The target was dTTP/UTP pyrophosphatase from Caldisericota.

Target sequence: MKLILASTSPRRIEMLNKWNFDFDYLHPLFKEISHDGNPVQTAVLNAYGKAKSLQKDYYKSIIIGLDTIVEIDGEIIGKPENKKHHKIILKKLSGKTHRVASGIAILYKEAFLIDYVVTYVAFREILNVEIEDYISSNEGLDKAGGYAAQGIGSSFIKSIDGPLDNVLGTPVFAIREGLYKINRVQKNMRGAI

Starting nanobody, numbered sequentially along its chain: QVQLQESGGGLVQAGGSLRLSCTTSGFTSDIFVYSWFRQAPGEEREFVGAILGNGGYTYYADSVKGRFTISRDNAKNTFYLQMNSLKTEDTAVYYCAALRLPPRIITAAEESDYWGQGTQVTVSS

Backbone model:
Amino acid sequence: MKLILASTSPRRIEMLNKWNFDFDYLHPLFKEISHDGNPVQTAVLNAYGKAKSLQKDYYKSIIIGLDTIVEIDGEIIGKPENKKHHKIILKKLSGKTHRVASGIAILYKEAFLIDYVVTYVAFREILNVEIEDYISSNEGLDKAGGYAAQGIGSSFIKSIDGPLDNVLGTPVFAIREGLYKINRVQKNMRGAI
Amino acid sequence: QVQLQESGGGLVQAGGSLRLSCTTSGFTSDIFVYSWFRQAPGEEREFVGAILGNGGYTYYADSVKGRFTISRDNAKNTFYLQMNSLKTEDTAVYYCAALRLPPRIITAAEESDYWGQGTQVTVSS
């Protein structure tokens, strides 16, 4: 019925608006768990924790939790801390394939759905001068992986294998499919007996 | 392939306690959810509770919340259902179950990938 996004991320809000979702958004009351060990499972757990943190006050609403990571060669790549770190990140991604993984949790009353989405992004070789120019642009500072796929950073991308929306900031198609599934199960449970 | 085996069932008086164990074996590294279901005679399997394997978060059916606790011992490849303040309506065959990630409704029995054989719990007045 009522849809709540457990996030204040402007990009997530923008993407859901572009898909004509009718939703509210609230800041989750959840401290994220570190993505060491099994980072995809941890992203799903963080997504769950974010959504669950709002459920006590919003039990009759559908609540969406999300968590997104960037990983290369077994290493989780966070946001740039400074320009030196930003250069290190882009050098790590240069000429290699990394993955973008999003954990999804959808909660509605007693129903509890989890999902994840993975997209592989291949970077071309990036020249040192291109890295310096990108850092000077101040793009990507607020993003895991240190780049924006739609902005200047799009020129680094050689190919994408998997859902594009996941790379752009939010796995909106998977969210829509999860909403259909959770609504269908609730109907069937009430009518199946 | 994952194999699950319950143990610890039996007869217990109302108000008493019982601890069930579920020993896991096989390739468990990508199991995300370990759960307990129960089935009384003539009933469908009912969700009891779950533990999310990565962070120790638990989720319980309203009927058992505050009385039952799920925990895990990774060293023994075992997870537990501690049942306190047992009632006669808790009488059922208890099943442990496991779920890998793709999109799943955690509380729906038909979504679980692997099942144990079940262990009987009988609560007498």

Every structure and outcome here was a computational prediction, and none was measured in a lab.

The first candidate, the S29I and L52K variant, showed greatly reduced predicted binding compared with the starting design. The binder's S29, in CDR1, had only grazed target Q41, while L52, in CDR2, had rested against target Y48 and F112. The variant could not be placed reliably, perhaps because a charged lysine was a poor partner for those aromatic rings.

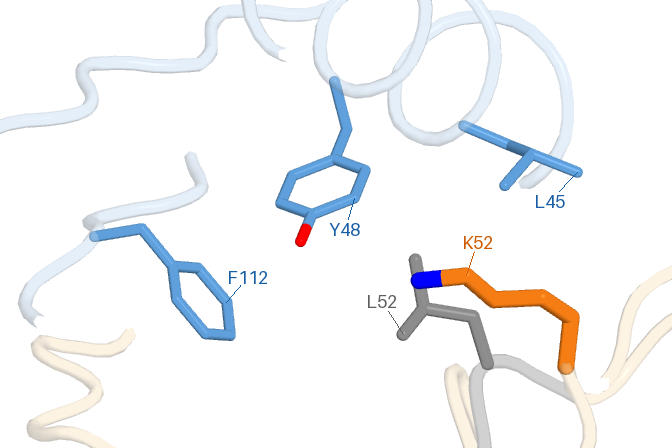
L52K near target L45, Y48 and F112, with the old side chain in gray, the new one in orange and target residues in blue. Throughout, dashed lines are the polar contacts of just the one model drawn; the text goes by what most predictions agree on, which may be fewer bonds.

The binder with F32L and Y57S was a weaker predicted hit than the running best, still the starting design. In CDR1, F32 had touched target Q41, V44, L45 and I114; in CDR2, Y57 had met target F30, I33, L45 and Y48. No dependable pose emerged, and losing both rings probably removed useful packing surface.

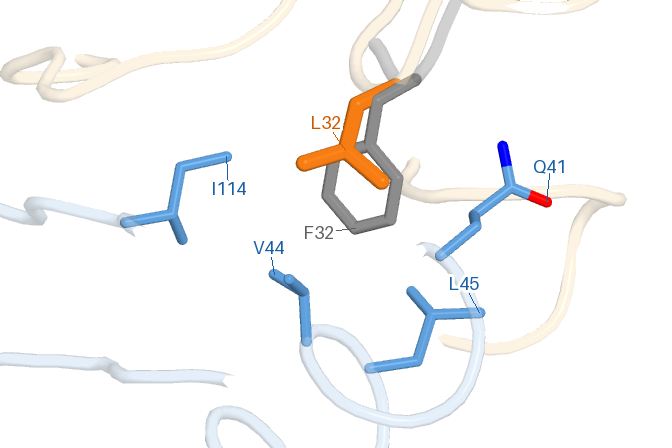
F32L beside target Q41, V44, L45 and I114.

There was reason to expect that F32S with Y57K would make binding weaker. The same rings gave way to a small polar group and a flexible charged one, leaving the binder's placement uncertain. Neither seemed suited to such largely nonpolar surroundings.

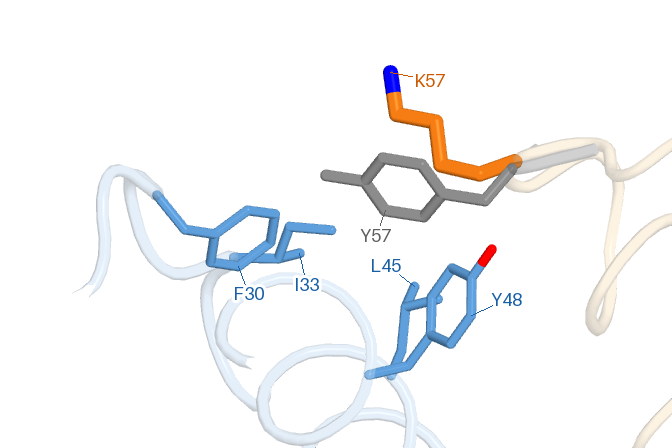
Y57K, overlaid on the earlier design's pose, with target F30, I33, L45 and Y48.

The L52F and A108F variant showed improved binding in the prediction and became the running best. Binder position 52 traded target Y48 and F112 for V44, L45 and I114. In CDR3, A108 had lacked a steady partner, whereas F108 reached target A111 and V185. The larger hydrophobic side chains may have filled unused space, though neither could be credited alone. Other contacts rearranged too, with binder F32 gaining target Y116 and losing L45.

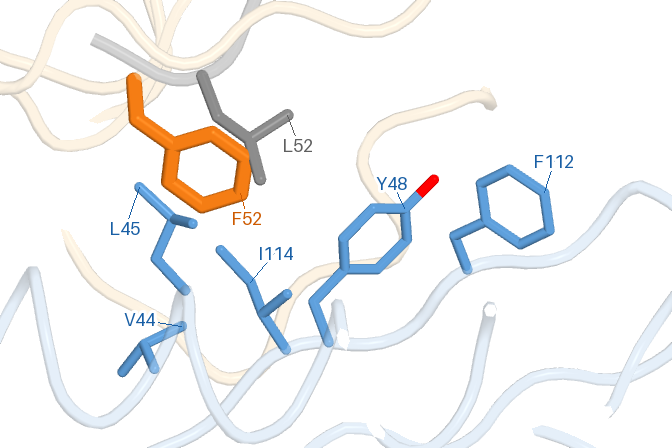
L52F among target V44, L45, Y48, F112 and I114.

Adding F32M and Y57M gave a weaker predicted hit than the running best. The binder's M32 kept target Q41 and V44 but exchanged Y116 for I114. Its M57 kept target L45 and Y48 and added F30 and G49. The contacts alone did not explain the decline; flexible methionines may have fitted less snugly than flat, rigid rings.

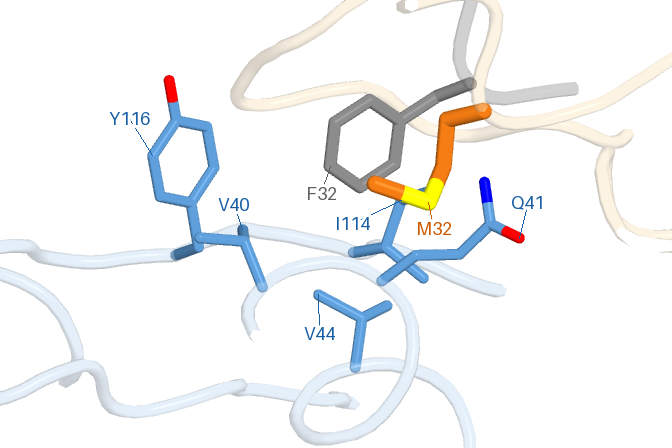
F32M with target V40, Q41, V44, I114 and Y116.

D30N with P103N was expected to make binding stronger, and both mutations joined L52F and A108F in the running best. Binder position 30, in CDR1, had no steady contact before or after. In CDR3, P103 had leaned on target D115, whereas N103 made a backbone-to-backbone hydrogen bond with target I114 and backbone hydrogen bonds to D115 and K181. Proline has no backbone NH, so replacing it plausibly helped the loop pair with the target strand, although removing the charge of D30 could also have contributed.

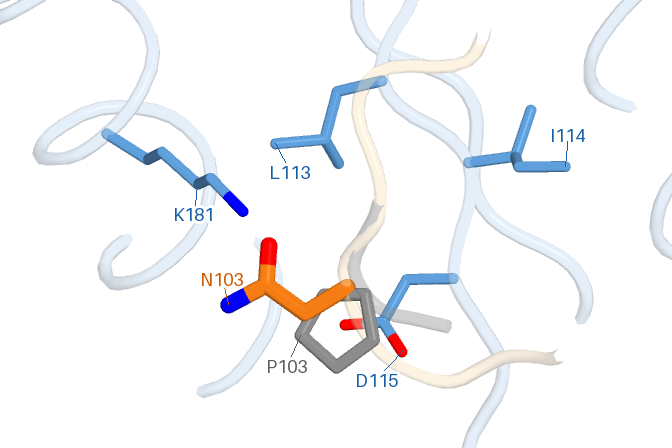
P103N alongside target L113, I114, D115 and K181.

The I105L and E111L variant showed sharply reduced modelled binding. In CDR3, I105 had nestled against target A111, L113 and K181, and E111 had formed a salt bridge with that same lysine. Leucine could not supply the negative charge, one possible reason why no reliable complex was found.

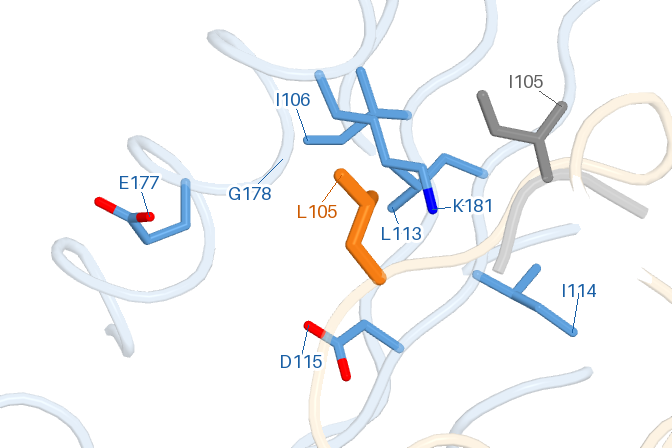
I105L, overlaid on the earlier design's pose, near target L113, I114, D115 and K181.

With Y57R and T107V, the binder was predicted to be a far weaker hit than the running best. Its Y57 had covered target F30, L45 and Y48. Its T107, in CDR3, had touched target E110 and F112 and hydrogen-bonded to the E110 backbone. Valine lacks threonine's hydroxyl, and arginine brought charge to a hydrophobic patch; either might have accounted for the unresolved pose.

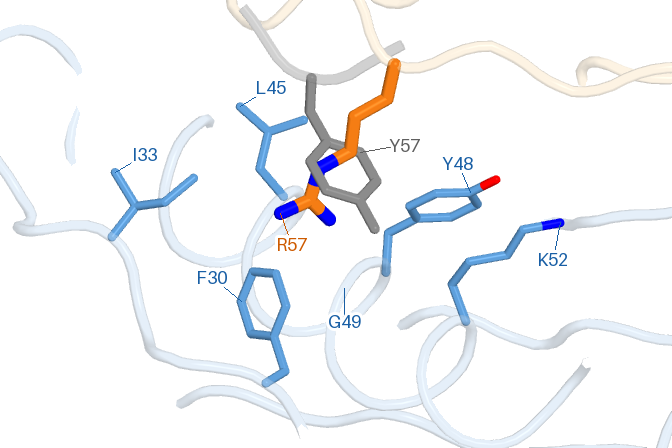
Y57R with target F30, I33, L45, Y48, G49 and K52.

There was reason to expect weaker binding from I31T with I106L. The backbone of binder I31, in CDR1, had hydrogen-bonded to target Q41, which T31 merely brushed, and neighboring F32 lost target V40, Q41 and V44. In CDR3, L106 preserved the isoleucine's backbone bond to target F112 and its packing against F112 and I114. That pattern pointed toward a disturbed CDR1 without proving it responsible.

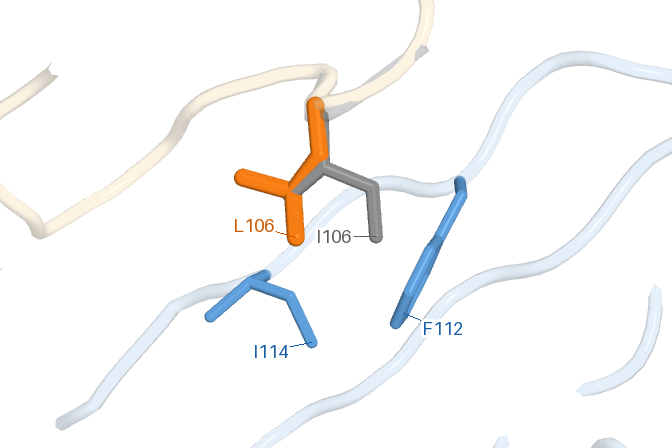
I106L beside target F112 and I114.

The Y57I and F108L variant showed reduced predicted binding. Where binder Y57 had spanned target F30, L45 and Y48, isoleucine reached only L45. Likewise, binder L108 retained target V185 but lost A111. Both replacements were hydrophobic, suggesting that size and shape mattered as well as nonpolar character.

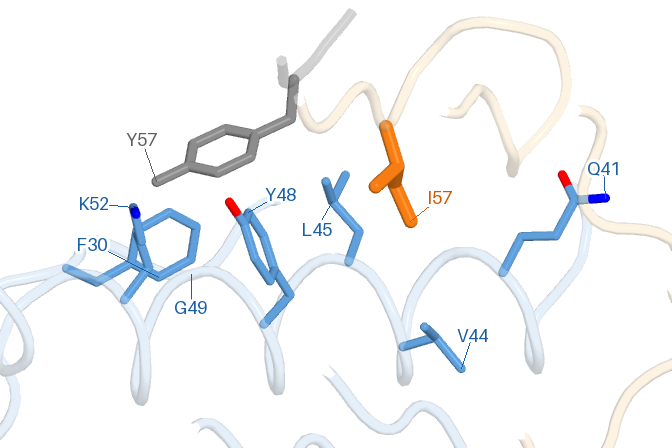
Y57I with nearby target residues, including F30, L45 and Y48.

The binder carrying F52Y and R104K was computed to be a hit comparable to the running best, and was not carried forward. Its F52 had been touching target L45 and Y48, while Y52 met Q41, V44 and L45. In CDR3, K104 kept the arginine's backbone-to-backbone bond with target I114. Conserving a ring at one site and a backbone interaction at the other probably explained the tolerance, even though some CDR1 contacts were lost.

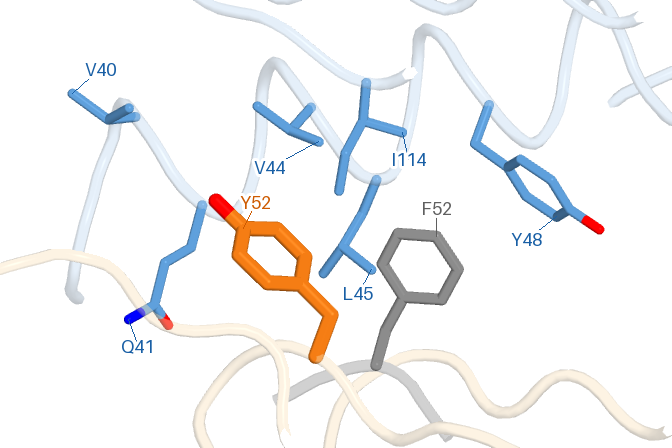
F52Y among target V40, Q41, V44, L45, Y48 and I114.

Y57I together with E111Y was expected to make binding much weaker. The binder gave up both the ring that had met target F30, L45 and Y48 and the carboxylate that had paired with target K181, and it found no trustworthy pose. Y57I had fared less badly alongside F108L, hinting that the salt bridge was valuable.

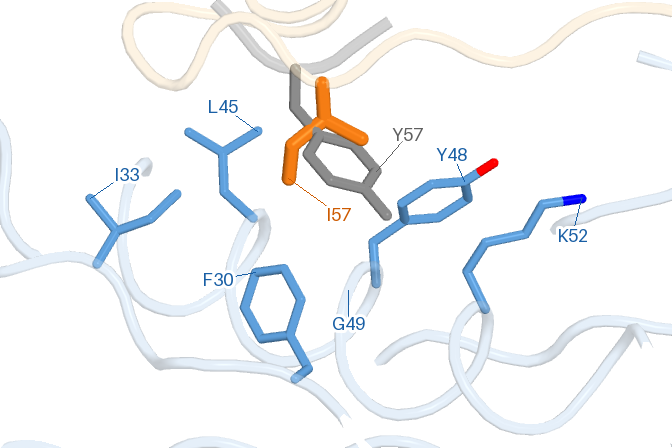
Y57I near target F30, I33, L45, Y48, G49 and K52.

The F52Q and I105H variant showed greatly reduced binding in the model. The binder shifted on the target, with Q52 touching target Q41 in place of L45 and Y48. Its H105 kept target A111 but exchanged L113 and K181 for F112, I182 and V185. The more polar side chains may have been unable to hold the hydrophobic patches in their earlier alignment.

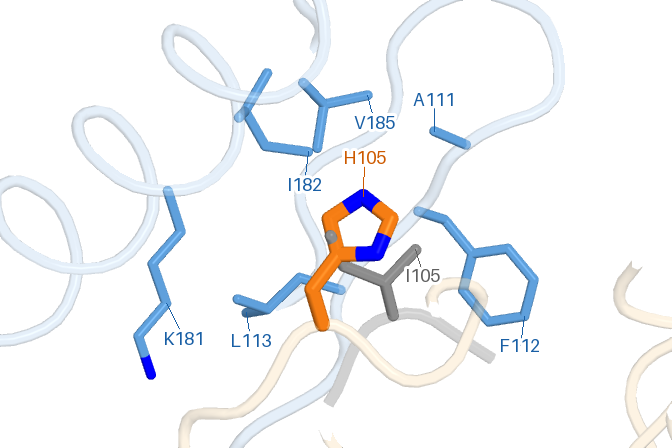
I105H with target A111, F112, L113, K181, I182 and V185.

The candidate with Y57M and T107K was a far weaker predicted hit than the running best. Its M57 still met target F30, L45 and Y48, and K107 still bonded to the backbone of target E110, although it lost F112. Elsewhere, binder L101 lost target V44 and binder I105 lost target A111. These modest changes did not readily explain so large a drop.

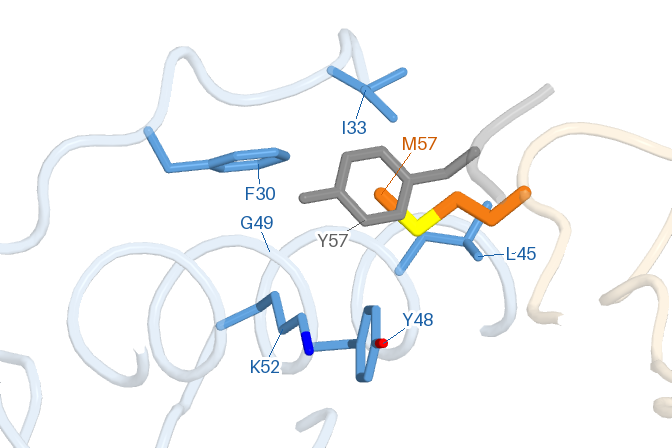
Y57M beside target F30, I33, L45, Y48, G49 and K52.

There was reason to expect that F52K with I105Q would weaken binding severely. Binder F52 had lain against target L45 and Y48, and binder I105 against target A111, L113 and K181. With the replacements, the prediction settled on no clear arrangement. Burying charged or polar groups without suitable partners is costly, which may have been the difficulty here.

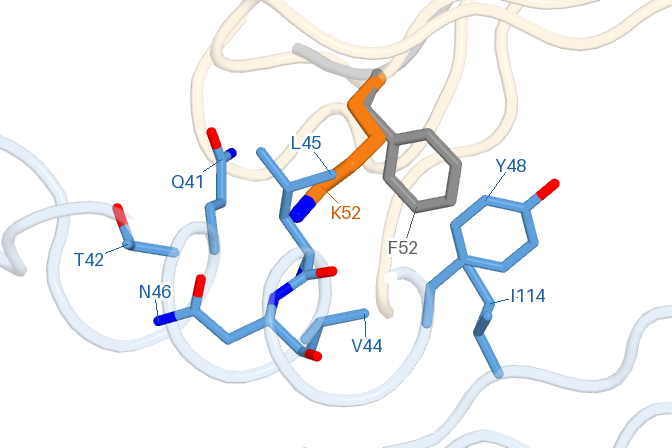
F52K, overlaid on the earlier design's pose, near target V44, L45, Y48 and I114.

The Y59P and T107E variant showed much poorer predicted binding. In CDR2, Y59 had contacted target K52 and F112, while binder T107 had bonded to the backbone of target E110. The new pose was too uncertain to interpret. Proline may have distorted the binder's backbone, and glutamate may have been repelled by target E110.

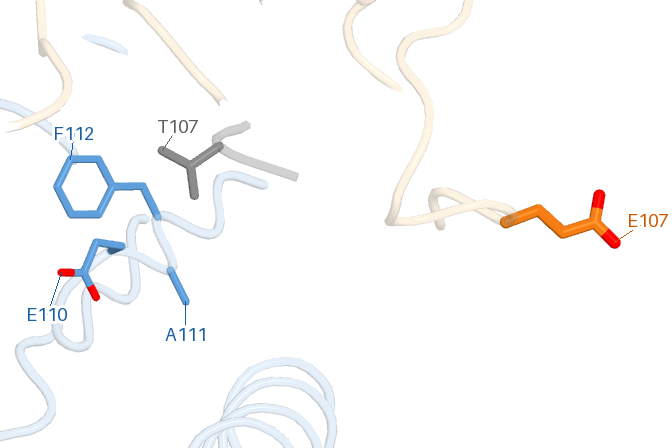
T107E, overlaid on the earlier design's pose, with target E110, A111 and F112.

The binder with N103R and R104L was modelled as a far weaker hit than the running best. Both original CDR3 residues had paired through their backbones with target I114, and N103 had also bonded to target D115 and K181. The variant could not be positioned with confidence. Its backbone could in principle have made the same bonds, so the cause may have been an altered loop shape or a bulky positive charge near target K181.

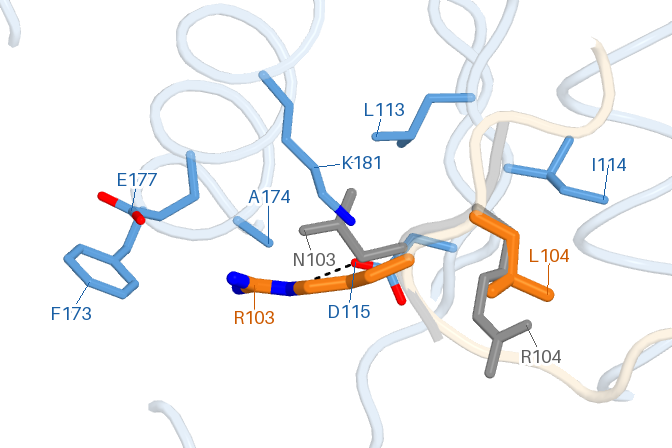
N103R and R104L near target L113, I114, D115, E177 and K181.

F32L with I105L was expected to make binding weaker. The binder's L32 kept target Q41 and Y116 and gained I114, but lost V40 and V44. Its L105 kept target L113 and K181 while trading A111 for V185, and binder L101 lost target V44 and I114. Even these mild hydrophobic swaps appeared to loosen the fit.

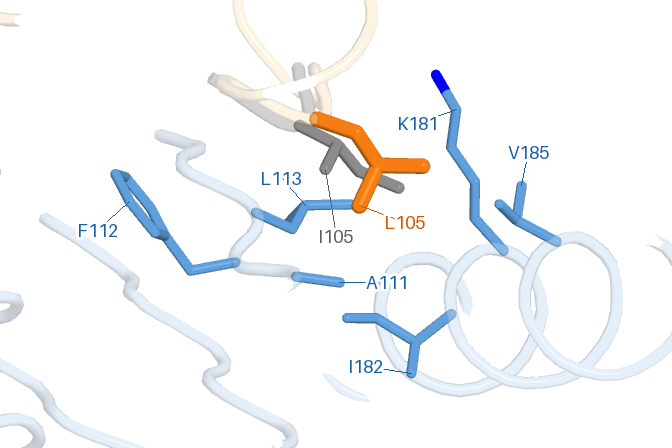
I105L among target A111, F112, L113, K181, I182 and V185.

The best design overall carried D30N, L52F, P103N and A108F. It was predicted to bind far better than the starting nanobody, with moderate confidence in its modelled interface.

Final sequence: QVQLQESGGGLVQAGGSLRLSCTTSGFTSNIFVYSWFRQAPGEEREFVGAIFGNGGYTYYADSVKGRFTISRDNAKNTFYLQMNSLKTEDTAVYYCAALRLPNRIITFAEESDYWGQGTQVTVSS

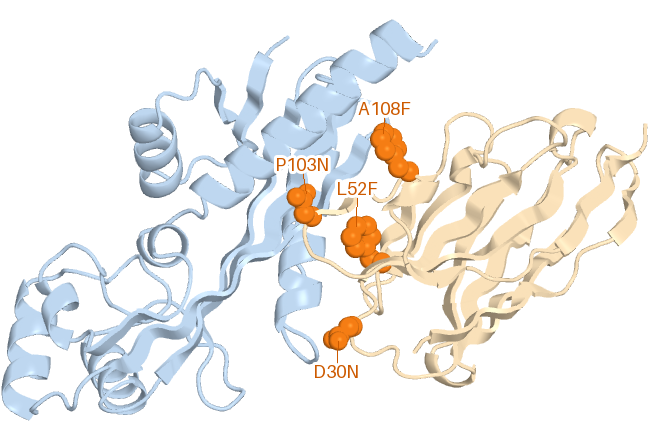
The whole final complex, with the target in pale blue, the binder in pale orange and the side chains changed by D30N, L52F, P103N and A108F as orange spheres.

Taken together, the predictions favored aromatic side chains against the target's helical surface from V40 to K52. The binder supplied F32, F52, Y57 and Y59, with tyrosine also tolerated at 52. Along target E110 to Y116, they favored a CDR3 that paired with the strand through the backbones of N103, R104 and I106, with lysine tolerated at 104. Around those bonds, the binder's L101, I105, I106 and F108 provided hydrophobic packing, its T107 offered a small hydrogen-bonding side chain to the backbone of target E110, and its E111 placed a negative charge opposite target K181.

The predictions disfavored candidates that removed the rings at binder positions 32 or 57, put lysine or glutamine at 52, made 105 polar, or replaced T107 or E111. They also went against those with proline at 59 or with N103R and R104L together. Because every candidate carried a pair of mutations, each preference at a single position remained an inference.